Interviewer: The target is an mRNA interferase: MKKGDVYEVFLDPTLGSEQSGRRPAVIISGDLANTNLNTVIVVPFTTKLKKYHNNLILNPNKKNGLSKKSEAMPIHIRSLAKERLKVKIGTLTVSEMNKIIDGLEKIIKY

The starting antibody Fv, numbered sequentially along each chain, is: VH: QVQLVQSGAEVKKPGASVKVSCKAFGYTFTKYYIHWVRQAPGQGLEWVGWIIPKDGDTRYAQKFQGRVTMTRDTSISTAYMELSRLRSDDTAVYYCARDYIGDQLGLPSWGQGTMVTVSS VL: DIQMTQSPSSVSASVGDRVTIACQASQYVDDYLNWYQQRPGKAPQLLIYAADDLASGVPSRFSGSGSGTDFTLTINSLQPEDFATYYCQQDYSERFTFGGGTKLEIK

Computed backbone of the complex, before any changes:
Amino acid sequence: MKKGDVYEVFLDPTLGSEQSGRRPAVIISGDLANTNLNTVIVVPFTTKLKKYHNNLILNPNKKNGLSKKSEAMPIHIRSLAKERLKVKIGTLTVSEMNKIIDGLEKIIKY
Amino acid sequence: QVQLVQSGAEVKKPGASVKVSCKAFGYTFTKYYIHWVRQAPGQGLEWVGWIIPKDGDTRYAQKFQGRVTMTRDTSISTAYMELSRLRSDDTAVYYCARDYIGDQLGLPSWGQGTMVTVSS
Amino acid sequence: DIQMTQSPSSVSASVGDRVTIACQASQYVDDYLNWYQQRPGKAPQLLIYAADDLASGVPSRFSGSGSGTDFTLTINSLQPEDFATYYCQQDYSERFTFGGGTKLEIK
């Protein structure tokens, strides 16, 4: 499991408006943490596009492994036990990863 | 063209085991879950479990936990379901179905079904 | 496990009628709700996925709606081939469950 890897994950259990269900997510945690911890940090995707400002929207391709046009949802960032990550389906580029991280920073900062 | 072809009908005695096969054609076997769903005569659909062919990971419905084993052979694109300690109420048609990894697309492709009859 | 309750268990209707079938989940499933048609002696066929998305090749007289726990399948202007049993199914959790089915019979 490496930074930039896209996995199918199961997000249940969840509460309220937390993003839930079976969906793709990208690992954004650094590989030192990924190697040494039992958890990873992910940003999930949705095919029900919200088109929020600064969210990355990706078309499916062979590299990313997505089946439909998808929006990365940094507001739904989550720490997951590794067992929730079932199958690696693809990888994002460094540029795409930077866009997701930049979007997350804008949510966290004023 | 996607196709799932199942093994033939089985007649078993109570206490025996049955192993049903499901051979996949027309797609990359390791990119899709395989589900097993059964239907007793005159009854509804009942989910038995799934297998991820790439790594062999499984999930079973609670009522089958301890009696069902799902396996696969990726070299021949074939999934298997083995049900042990058979009872008469295990008499059903057993379907395999494929599921998409990484998206919610339902179960779009089903095998033809395998009738398993358990009688003394 | 998430229980799926369908109603009615059966319905009688005529060709040309509009029919609605309800499905209720015992807990929140977002839009992770699929609908299947099963004709006698045949494997189920996917009609609707993700609550309201029509599967490939399914006629537009079929539609799905709902989110959360309450879902509806609607068949407009019934055709002779629509007399079958219909199942809802959730794929929200790791353990899938089906509804009990709704048999649609010719009046």
């Amino acid at each position: 499991m490496k930074k930039g890897d896209v996995y199918e994950v199961f997000l249940d259990p969840t509460l309220g408006s937390e993003q839930s269900g079976r969906r793709p997510a990208v690992i954004i945690s650094g590989d030192l943490a990924n190697t040494n911890l039992n958890t990873v940090i992910v940003v999930p995707f949705t095919t029900k596009l919200k088109k929020y400002h600064n969210n990355l929207i990706l078309n499916p391709n062979k590299k990313n492994g997505l089946s439909k046009k998808s929006e990365a949802m940094p507001i739904h960032i989550r720490s997951l036990a590794k067992e929730r990550l079932k199958v690696k389906i693809g990888t994002l580029t460094v540029s795409e990863m930077n866009k997701i991280i930049d979007g997350l920073e804008k949510i966290i900062k004023y | 063209q996607v196709q799932l072809v199942q093994s033939g009908a089985e007649v078993k005695k109570p206490g025996a085991s049955v192993k049903v096969s499901c051979k996949a054609f027309g797609y990359t076997f390791t990119k899709y879950y395989i589900h097993w769903v059964r239907q007793a005569p005159g009854q509804g659909l009942e989910w038995v479990g799934w297998i991820i062919p790439k790594d062999g990971d499984t999930r079973y419905a609670q009522k089958f936990q301890g009696r069902v084993t799902m396996t696969r052979d990726t070299s021949i694109s074939t999934a298997y379901m083995e049900l042990s300690r058979l009872r008469s109420d295990d008499t059903a048609v057993y379907y395999c179905a494929r599921d998409y990894i990484g998206d919610q697309l339902g179960l779009p492709s089903w095998g033809q079904g395998t009738m398993v009859t358990v009688s003394s | 496990d998430i229980q799926m309750t369908q109603s009615p268990s059966s319905v009688s209707a005529s060709v040309g009628d509009r029919v609605t079938i309800a499905c209720q989940a015992s807990q929140y499933v977002d839009d992770y709700l699929n609908w299947y048609q099963q004709r006698p002696g045949k494997a189920p066929q996917l009609l609707i996925y993700a609550a309201d998305d029509l599967a490939s090749g399914v006629p537009s007289r079929f539609s799905g709606s709902g989110s959360g726990t309450d879902f509806t399948l609607t068949i407009n202007s019934l055709q002779p081939e629509d007399f079958a049993t219909y199942y809802c199914q959730q794929d929200y959790s790791e353990r899938f469950t089906f509804g009990g089915g709704t048999k649609l019979e010719i009046k």

Designer: Every structure here, and every gain, loss or tie in binding, is a computed estimate rather than a measurement.

Interviewer: The first variant combines heavy-chain H:G102L with light-chain L:D31Y and L:F96W. With target residues left unprefixed, the H:G102 backbone hydrogen-bonds to E8, L:D31 forms a salt bridge with K48, and L:F96 grazes R22. Do these mutations strengthen binding?

Designer: No, predicted binding gets weaker, so the start remains our reference. No reliable pose emerges. Leucine may crowd CDR-H3, and tyrosine gives up the charge facing K48, but the effects can't be separated.

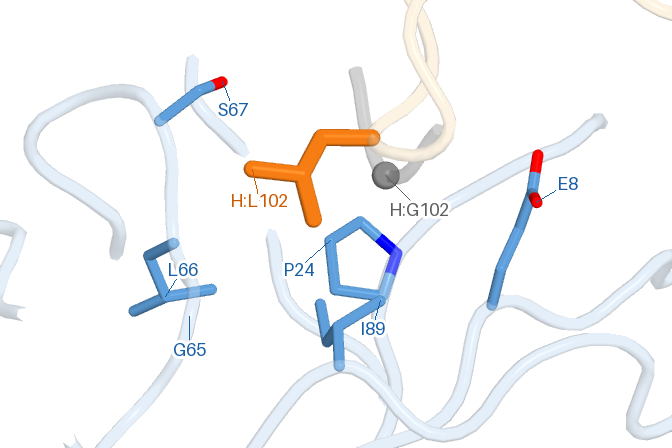
H:G102L is shown with the old residue in gray, the new one in orange, and target residues including E8, P24 and S67 in blue. Throughout, dashed lines are the polar contacts of just the one model drawn; the text counts only contacts that most of the models share.

Interviewer: Take H:K54F with L:D91W. H:K54, in CDR-H2, has no lasting target contact, and L:D91, in CDR-L3, just reaches R22. Does the pair raise, lower or preserve binding?

Designer: It lowers predicted binding and leaves the pose uncertain. A bulky, neutral ring may suit the positive R22 less than an acid does, though either mutation could be responsible.

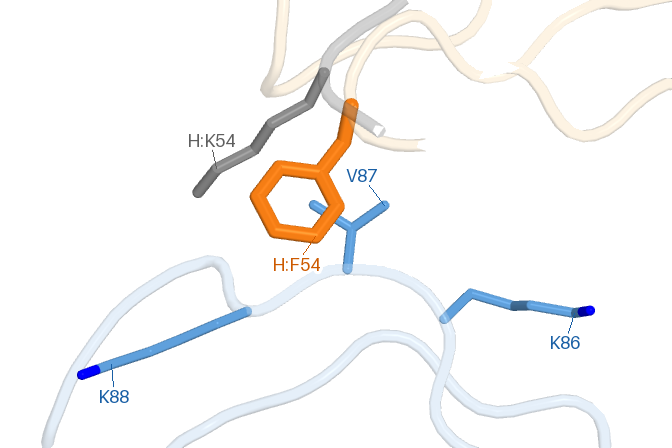
H:K54F is shown with target residues K86, V87 and K88.

Interviewer: L:Y32, in CDR-L1, lies against R22 and hydrogen-bonds to its backbone. How does L:Y32N stack up against the reference?

Designer: Roughly level in the prediction, and the tyrosine stays. Asparagine hardly reaches R22, while H:L105 gains contact with S67. That may compensate, or the tyrosine's contacts may contribute little.

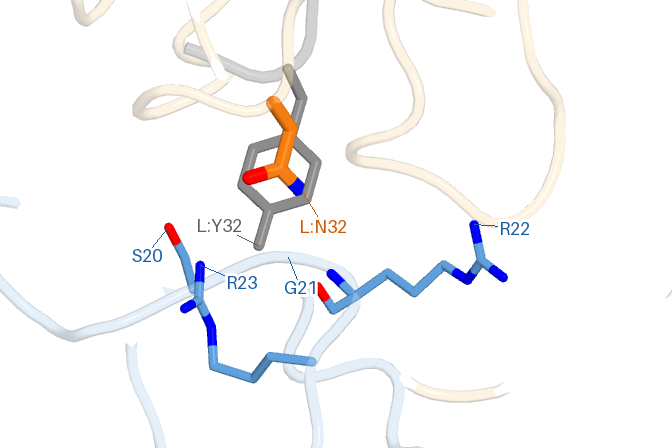
L:Y32N is shown beside the target stretch from S20 to R23.

Interviewer: Now H:K54Q with H:G102I, replacing the lysine that has no steady partner and the glycine that bonds to E8. How would you characterise the outcome?

Designer: Predicted binding is impaired, with no dependable placement on the target. Glycine allows close approaches and backbone angles that a branched residue resists, so I suspect H:G102I, without being able to isolate it.

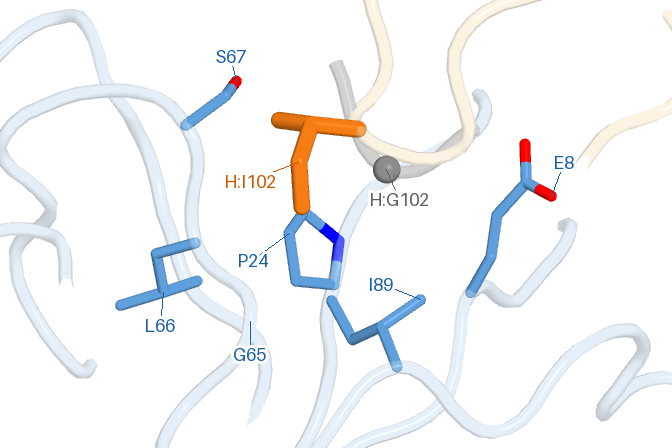
H:G102I is shown among target residues including E8, S67 and I89.

Interviewer: Consider H:I52D, H:D103L and L:Y92Q. H:I52 rests on K86 and V87. H:D103 bonds to R22 through its own backbone, hydrogen-bonds to S67 and touches K68. L:Y92 covers D12, S20 and G21, hydrogen-bonding to S20. Does this variant bind more strongly?

Designer: No, it is expected to bind more weakly, and its contacts are unresolved. A nonpolar contact, a polar side chain and an aromatic surface all go at once, and any of them could matter.

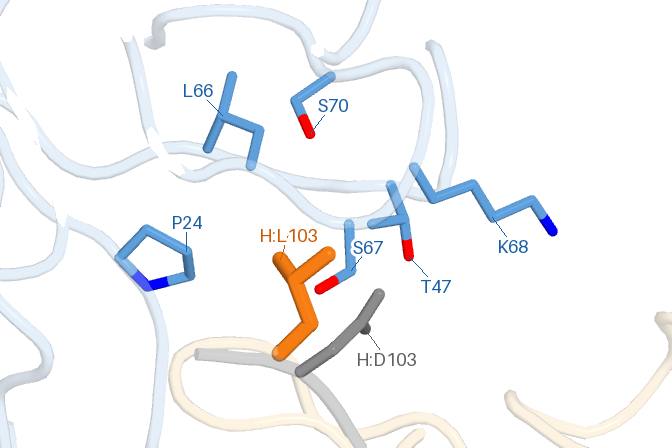
H:D103L is shown with nearby target residues including L66, S67 and K68.

Interviewer: H:R59, in CDR-H2, sits near the similarly charged K86, and L:D91 brushes R22. Do H:R59S and L:D91E raise, lower or preserve binding?

Designer: They lower computed binding, with no trustworthy pose. The contacts don't explain it, since removing a repulsion while keeping an acid looks harmless. Perhaps glutamate's extra length fits poorly.

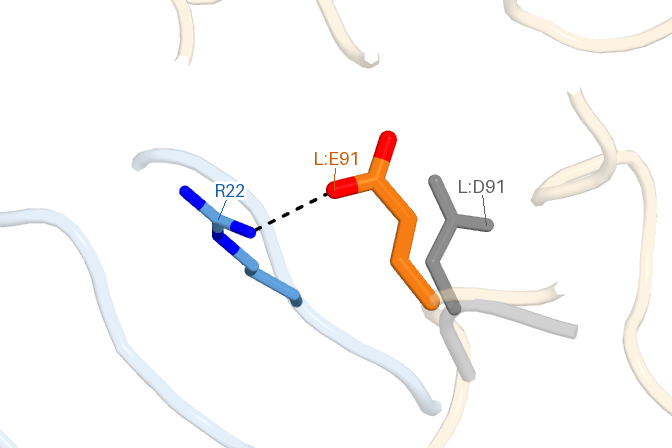
L:D91E is shown with target residue R22.

Interviewer: L:D30, in CDR-L1, makes only glancing contact with R23. Where does L:D30I stand against the reference?

Designer: Behind it in predicted binding, and the model can't place it with confidence. The acid may help attract a positive patch of the target even with little direct contact.

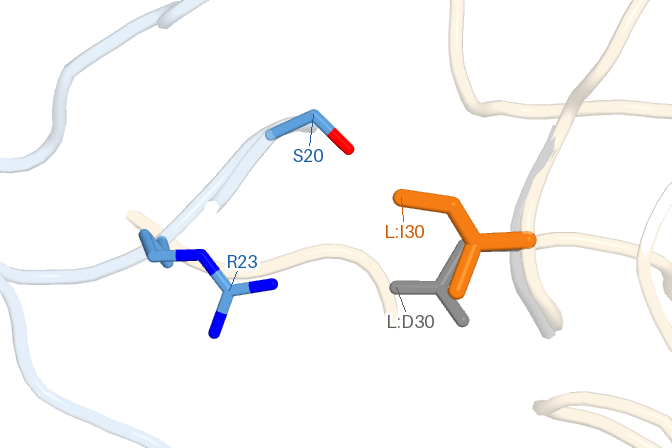
L:D30I is laid onto the earlier design's pose, near target residues S20 and R23.

Interviewer: L:Y49Q changes a framework tyrosine that skims K68. Characterise its effect.

Designer: Predicted binding improves, and this becomes the reference. The glutamine makes no steady target contact, but H:Y33 now meets V87, and H:D103 meets P24 and L66. The benefit seems indirect: losing the ring may let the heavy-chain loops settle closer.

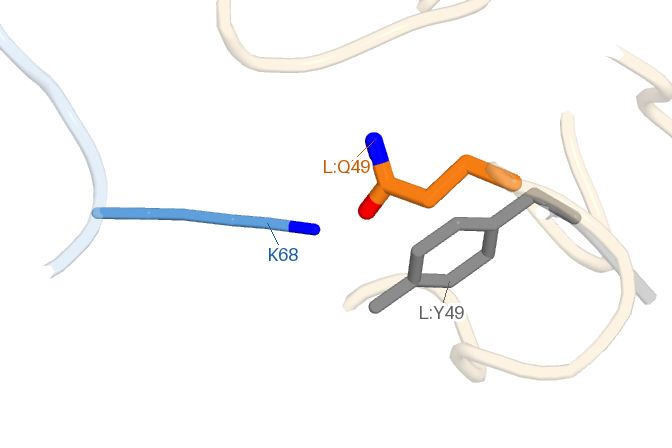
L:Y49Q is shown with target residue K68.

Interviewer: In this reference, L:D91 forms a salt bridge with R22, and the H:G102 backbone still bonds to E8. Do H:G102T and L:D91Q strengthen binding?

Designer: No, modelled binding gets far weaker, without a settled pose. Glutamine can't keep the salt bridge, and threonine may strain the loop. Both ideas fit the earlier losses involving these positions.

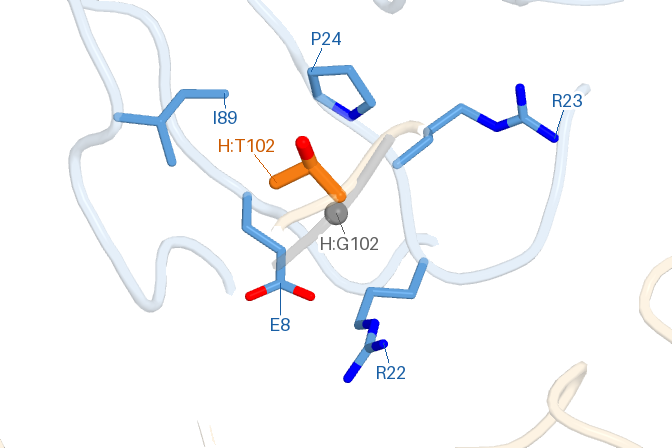
H:G102T is shown with target residues including E8, R22 and P24.

Interviewer: L:E94, in CDR-L3, leans on F10 and forms a salt bridge with K86. Does L:E94V raise, lower or preserve binding?

Designer: It lowers predicted binding sharply, and no clear complex emerges. This mutation stands alone, so the loss belongs to it. Valine is shorter and uncharged, which suggests that reaching K86 with an acid matters more than offering F10 a nonpolar neighbour.

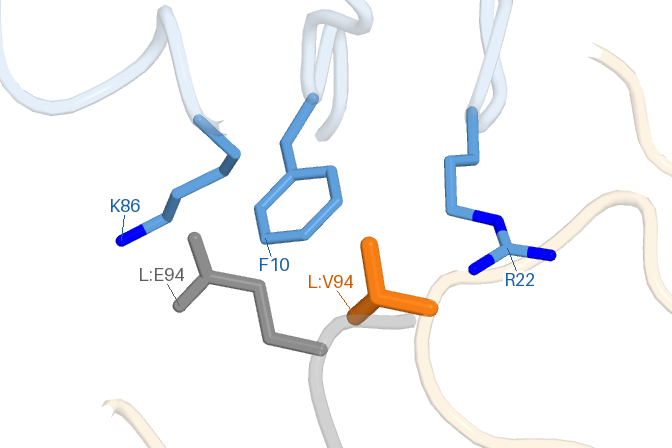
L:E94V is shown with target residues F10, R22 and K86.

Interviewer: H:I101 nestles against V87 and I89, while L:S93 scarcely meets F10. How does H:I101D with L:S93W compare with the reference?

Designer: Far behind it in the prediction, with the pose undetermined. Putting a charge against nonpolar strand residues is probably costly, and tryptophan may also crowd CDR-L3.

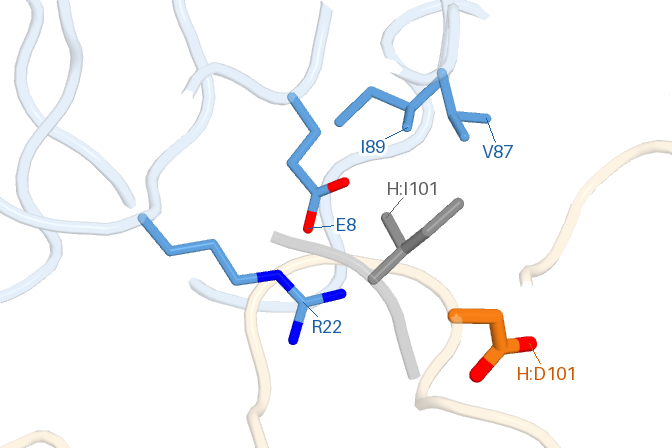
H:I101D is laid onto the earlier design's pose, with target residues E8, R22, V87 and I89.

Interviewer: H:Y33, in CDR-H1, hydrogen-bonds to E8 and sits against E8, K86 and V87. What is the binding outcome of H:Y33R?

Designer: Computed binding is severely impaired, and there is no reliable structure to inspect. Arginine might pair with E8 in principle, but it lacks the ring and may be repelled by K86.

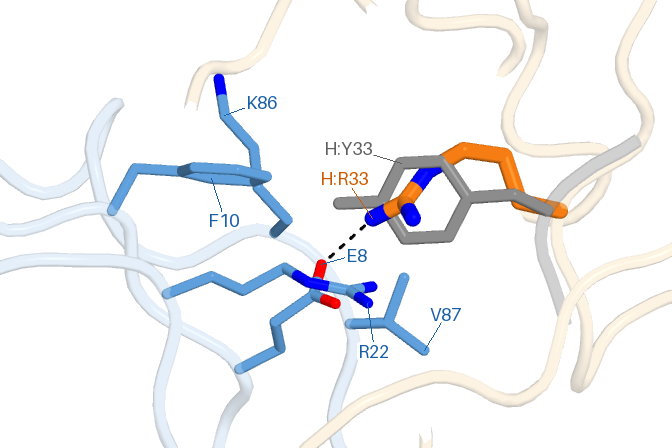
H:Y33R is shown with target residues including E8, K86 and V87.

Interviewer: H:I101V and L:S93Q replace the isoleucine on V87 and I89 and the serine at the edge of F10. Do they strengthen binding?

Designer: Yes, predicted binding strengthens, and both join the reference. H:V101 keeps V87 and I89 and also touches E8, while L:Q93 hydrogen-bonds to D12. Preserving the nonpolar contact while adding a polar one plausibly helps, though neither mutation can take sole credit.

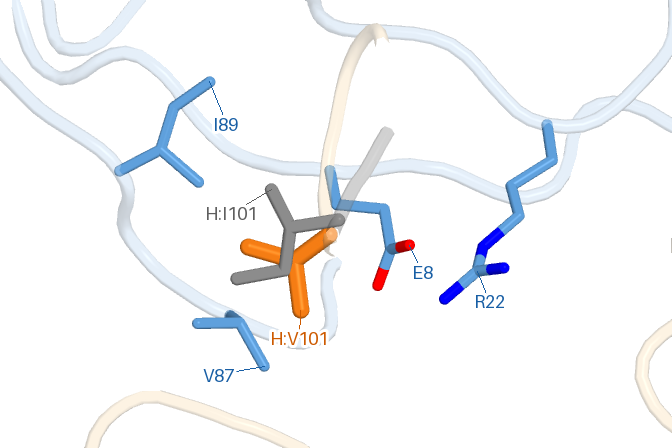
H:I101V is shown with target residues E8, R22, V87 and I89.

Interviewer: In CDR-H3, H:Q104 touches S67 and H:P108 has no steady target partner. Do H:Q104P and H:P108D raise, lower or preserve binding?

Designer: They greatly lower the expected binding, and the pose becomes unclear. Adding one proline and removing another may reshape the loop in a way this reference can't accommodate.

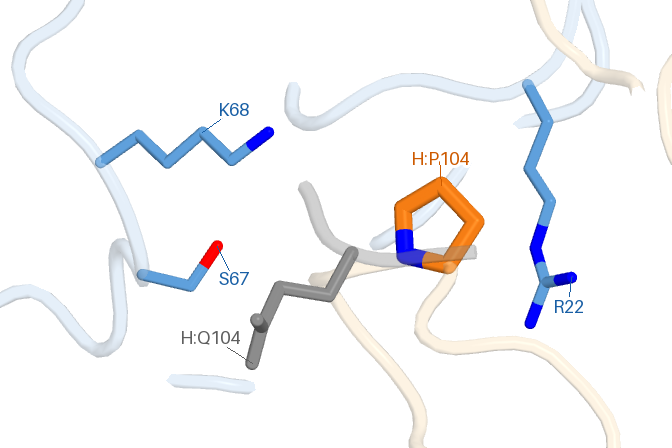
H:Q104P is shown with target residues R22, S67 and K68.

Interviewer: H:D55, in CDR-H2, makes no consistent target contact, and the H:Y100 backbone currently bonds to R22. How does H:D55N with H:Y100Q stack up?

Designer: Ahead in predicted binding, making it the new reference. H:N55 still has no regular partner, H:Q100 keeps the backbone bond, and L:F96 now meets F10. The ring at H:100 appears dispensable, but these contacts don't reveal which mutation helps.

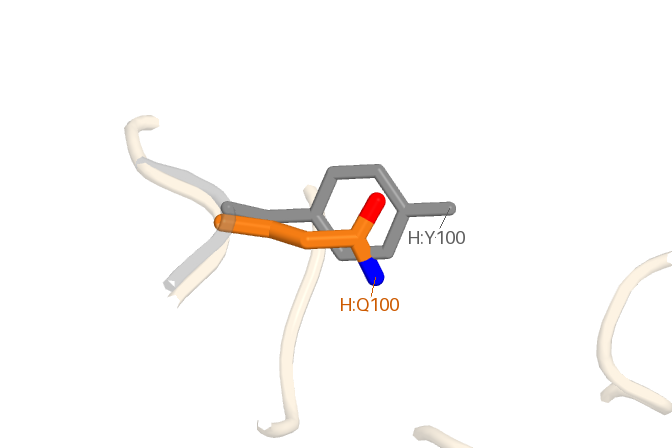
H:Y100Q is shown with no target residue close enough to draw.

Interviewer: Take H:Y33F, L:Y92Q and L:E94I. H:Y33 bonds to E8 and touches K86 and V87. L:Y92 bonds to S20 and covers D12 and G21. L:E94 lies on F10 and pairs with K86. Characterise the result.

Designer: Predicted binding is heavily impaired, with no convincing pose. Both tyrosine hydroxyls and the acid disappear. Given L:E94V, losing the salt bridge could be enough, so the tyrosines' share is unknown.

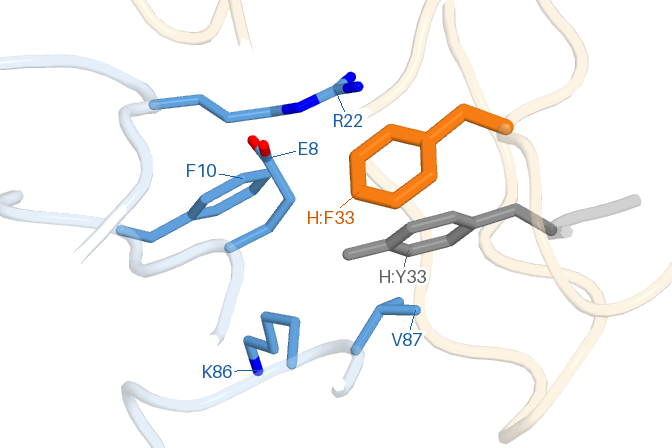
H:Y33F is shown with target residues including E8, K86 and V87.

Interviewer: Now H:Q100K, H:Q104P and H:P108D. The H:Q100 backbone bonds to R22, H:Q104 touches and hydrogen-bonds to S67, and H:P108 has no stable target contact. Does this combination strengthen binding?

Designer: Yes, it strengthens modelled binding and becomes the reference. H:K100 keeps the backbone bond, H:P104 rests on R22, and H:D108 finds no steady partner. The H:G102 backbone gains a bond to S67, and L:Y92 gains bonds to the backbones of S20 and R22. H:Y33 loses its packing but still bonds to E8.

The same mutations at H:104 and H:108 fared badly alongside H:D55 and H:Y100. With H:N55 and H:K100, the loop may adopt a different shape, so their effect seems to depend on context.

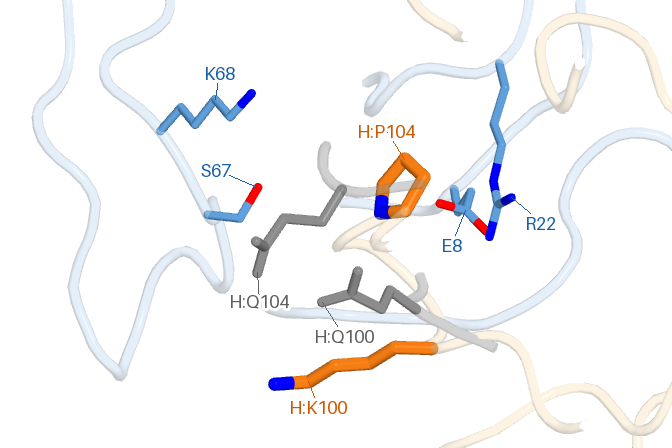
H:Q104P and H:Q100K are shown with target residues E8, R22, S67 and K68.

Interviewer: Which design is best overall?

Designer: That latest reference, whose sequence is: VH: QVQLVQSGAEVKKPGASVKVSCKAFGYTFTKYYIHWVRQAPGQGLEWVGWIIPKNGDTRYAQKFQGRVTMTRDTSISTAYMELSRLRSDDTAVYYCARDKVGDPLGLDSWGQGTMVTVSS VL: DIQMTQSPSSVSASVGDRVTIACQASQYVDDYLNWYQQRPGKAPQLLIQAADDLASGVPSRFSGSGSGTDFTLTINSLQPEDFATYYCQQDYQERFTFGGGTKLEIK

Relative to the start, it carries H:D55N, H:Y100K, H:I101V, H:Q104P, H:P108D, L:Y49Q and L:S93Q. It is predicted to bind far better, and its interface is modelled with confidence.

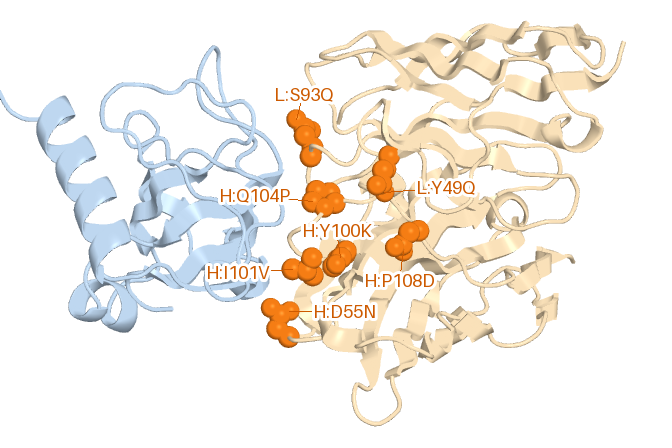
The whole final complex is shown with the target in pale blue, the binder in pale orange, and side chains that differ from the start as orange spheres.

Interviewer: What does this target want from a binder?

Designer: The predictions favor acids facing its positive residues: L:E94 at K86, H:D99 at R22, and L:D30 and L:D31 at K48 in the final model. Single mutations support L:E94 and L:D30 most directly. Along the target's strands, they favor tyrosine at H:33 for E8, with nonpolar H:W50, H:I52 and H:V101 covering K86 and V87. Along its loops, L:Y92 holds S20 and G21, L:Q93 meets D12, and H:D103 bonds to S67.

H:100 bonds through its backbone and accepts different side chains, L:32 tolerates asparagine, and L:49 does better with glutamine than tyrosine. Proline at H:104 can sit against R22, but apparently only in a suitable loop context.

The predictions argue against arginine at H:33 and against swapping the acids at L:30 or L:94 for nonpolar residues. They also favor keeping glycine at H:102 and aspartate at L:91, and avoiding an acid at H:101, although that evidence comes only from combined mutations.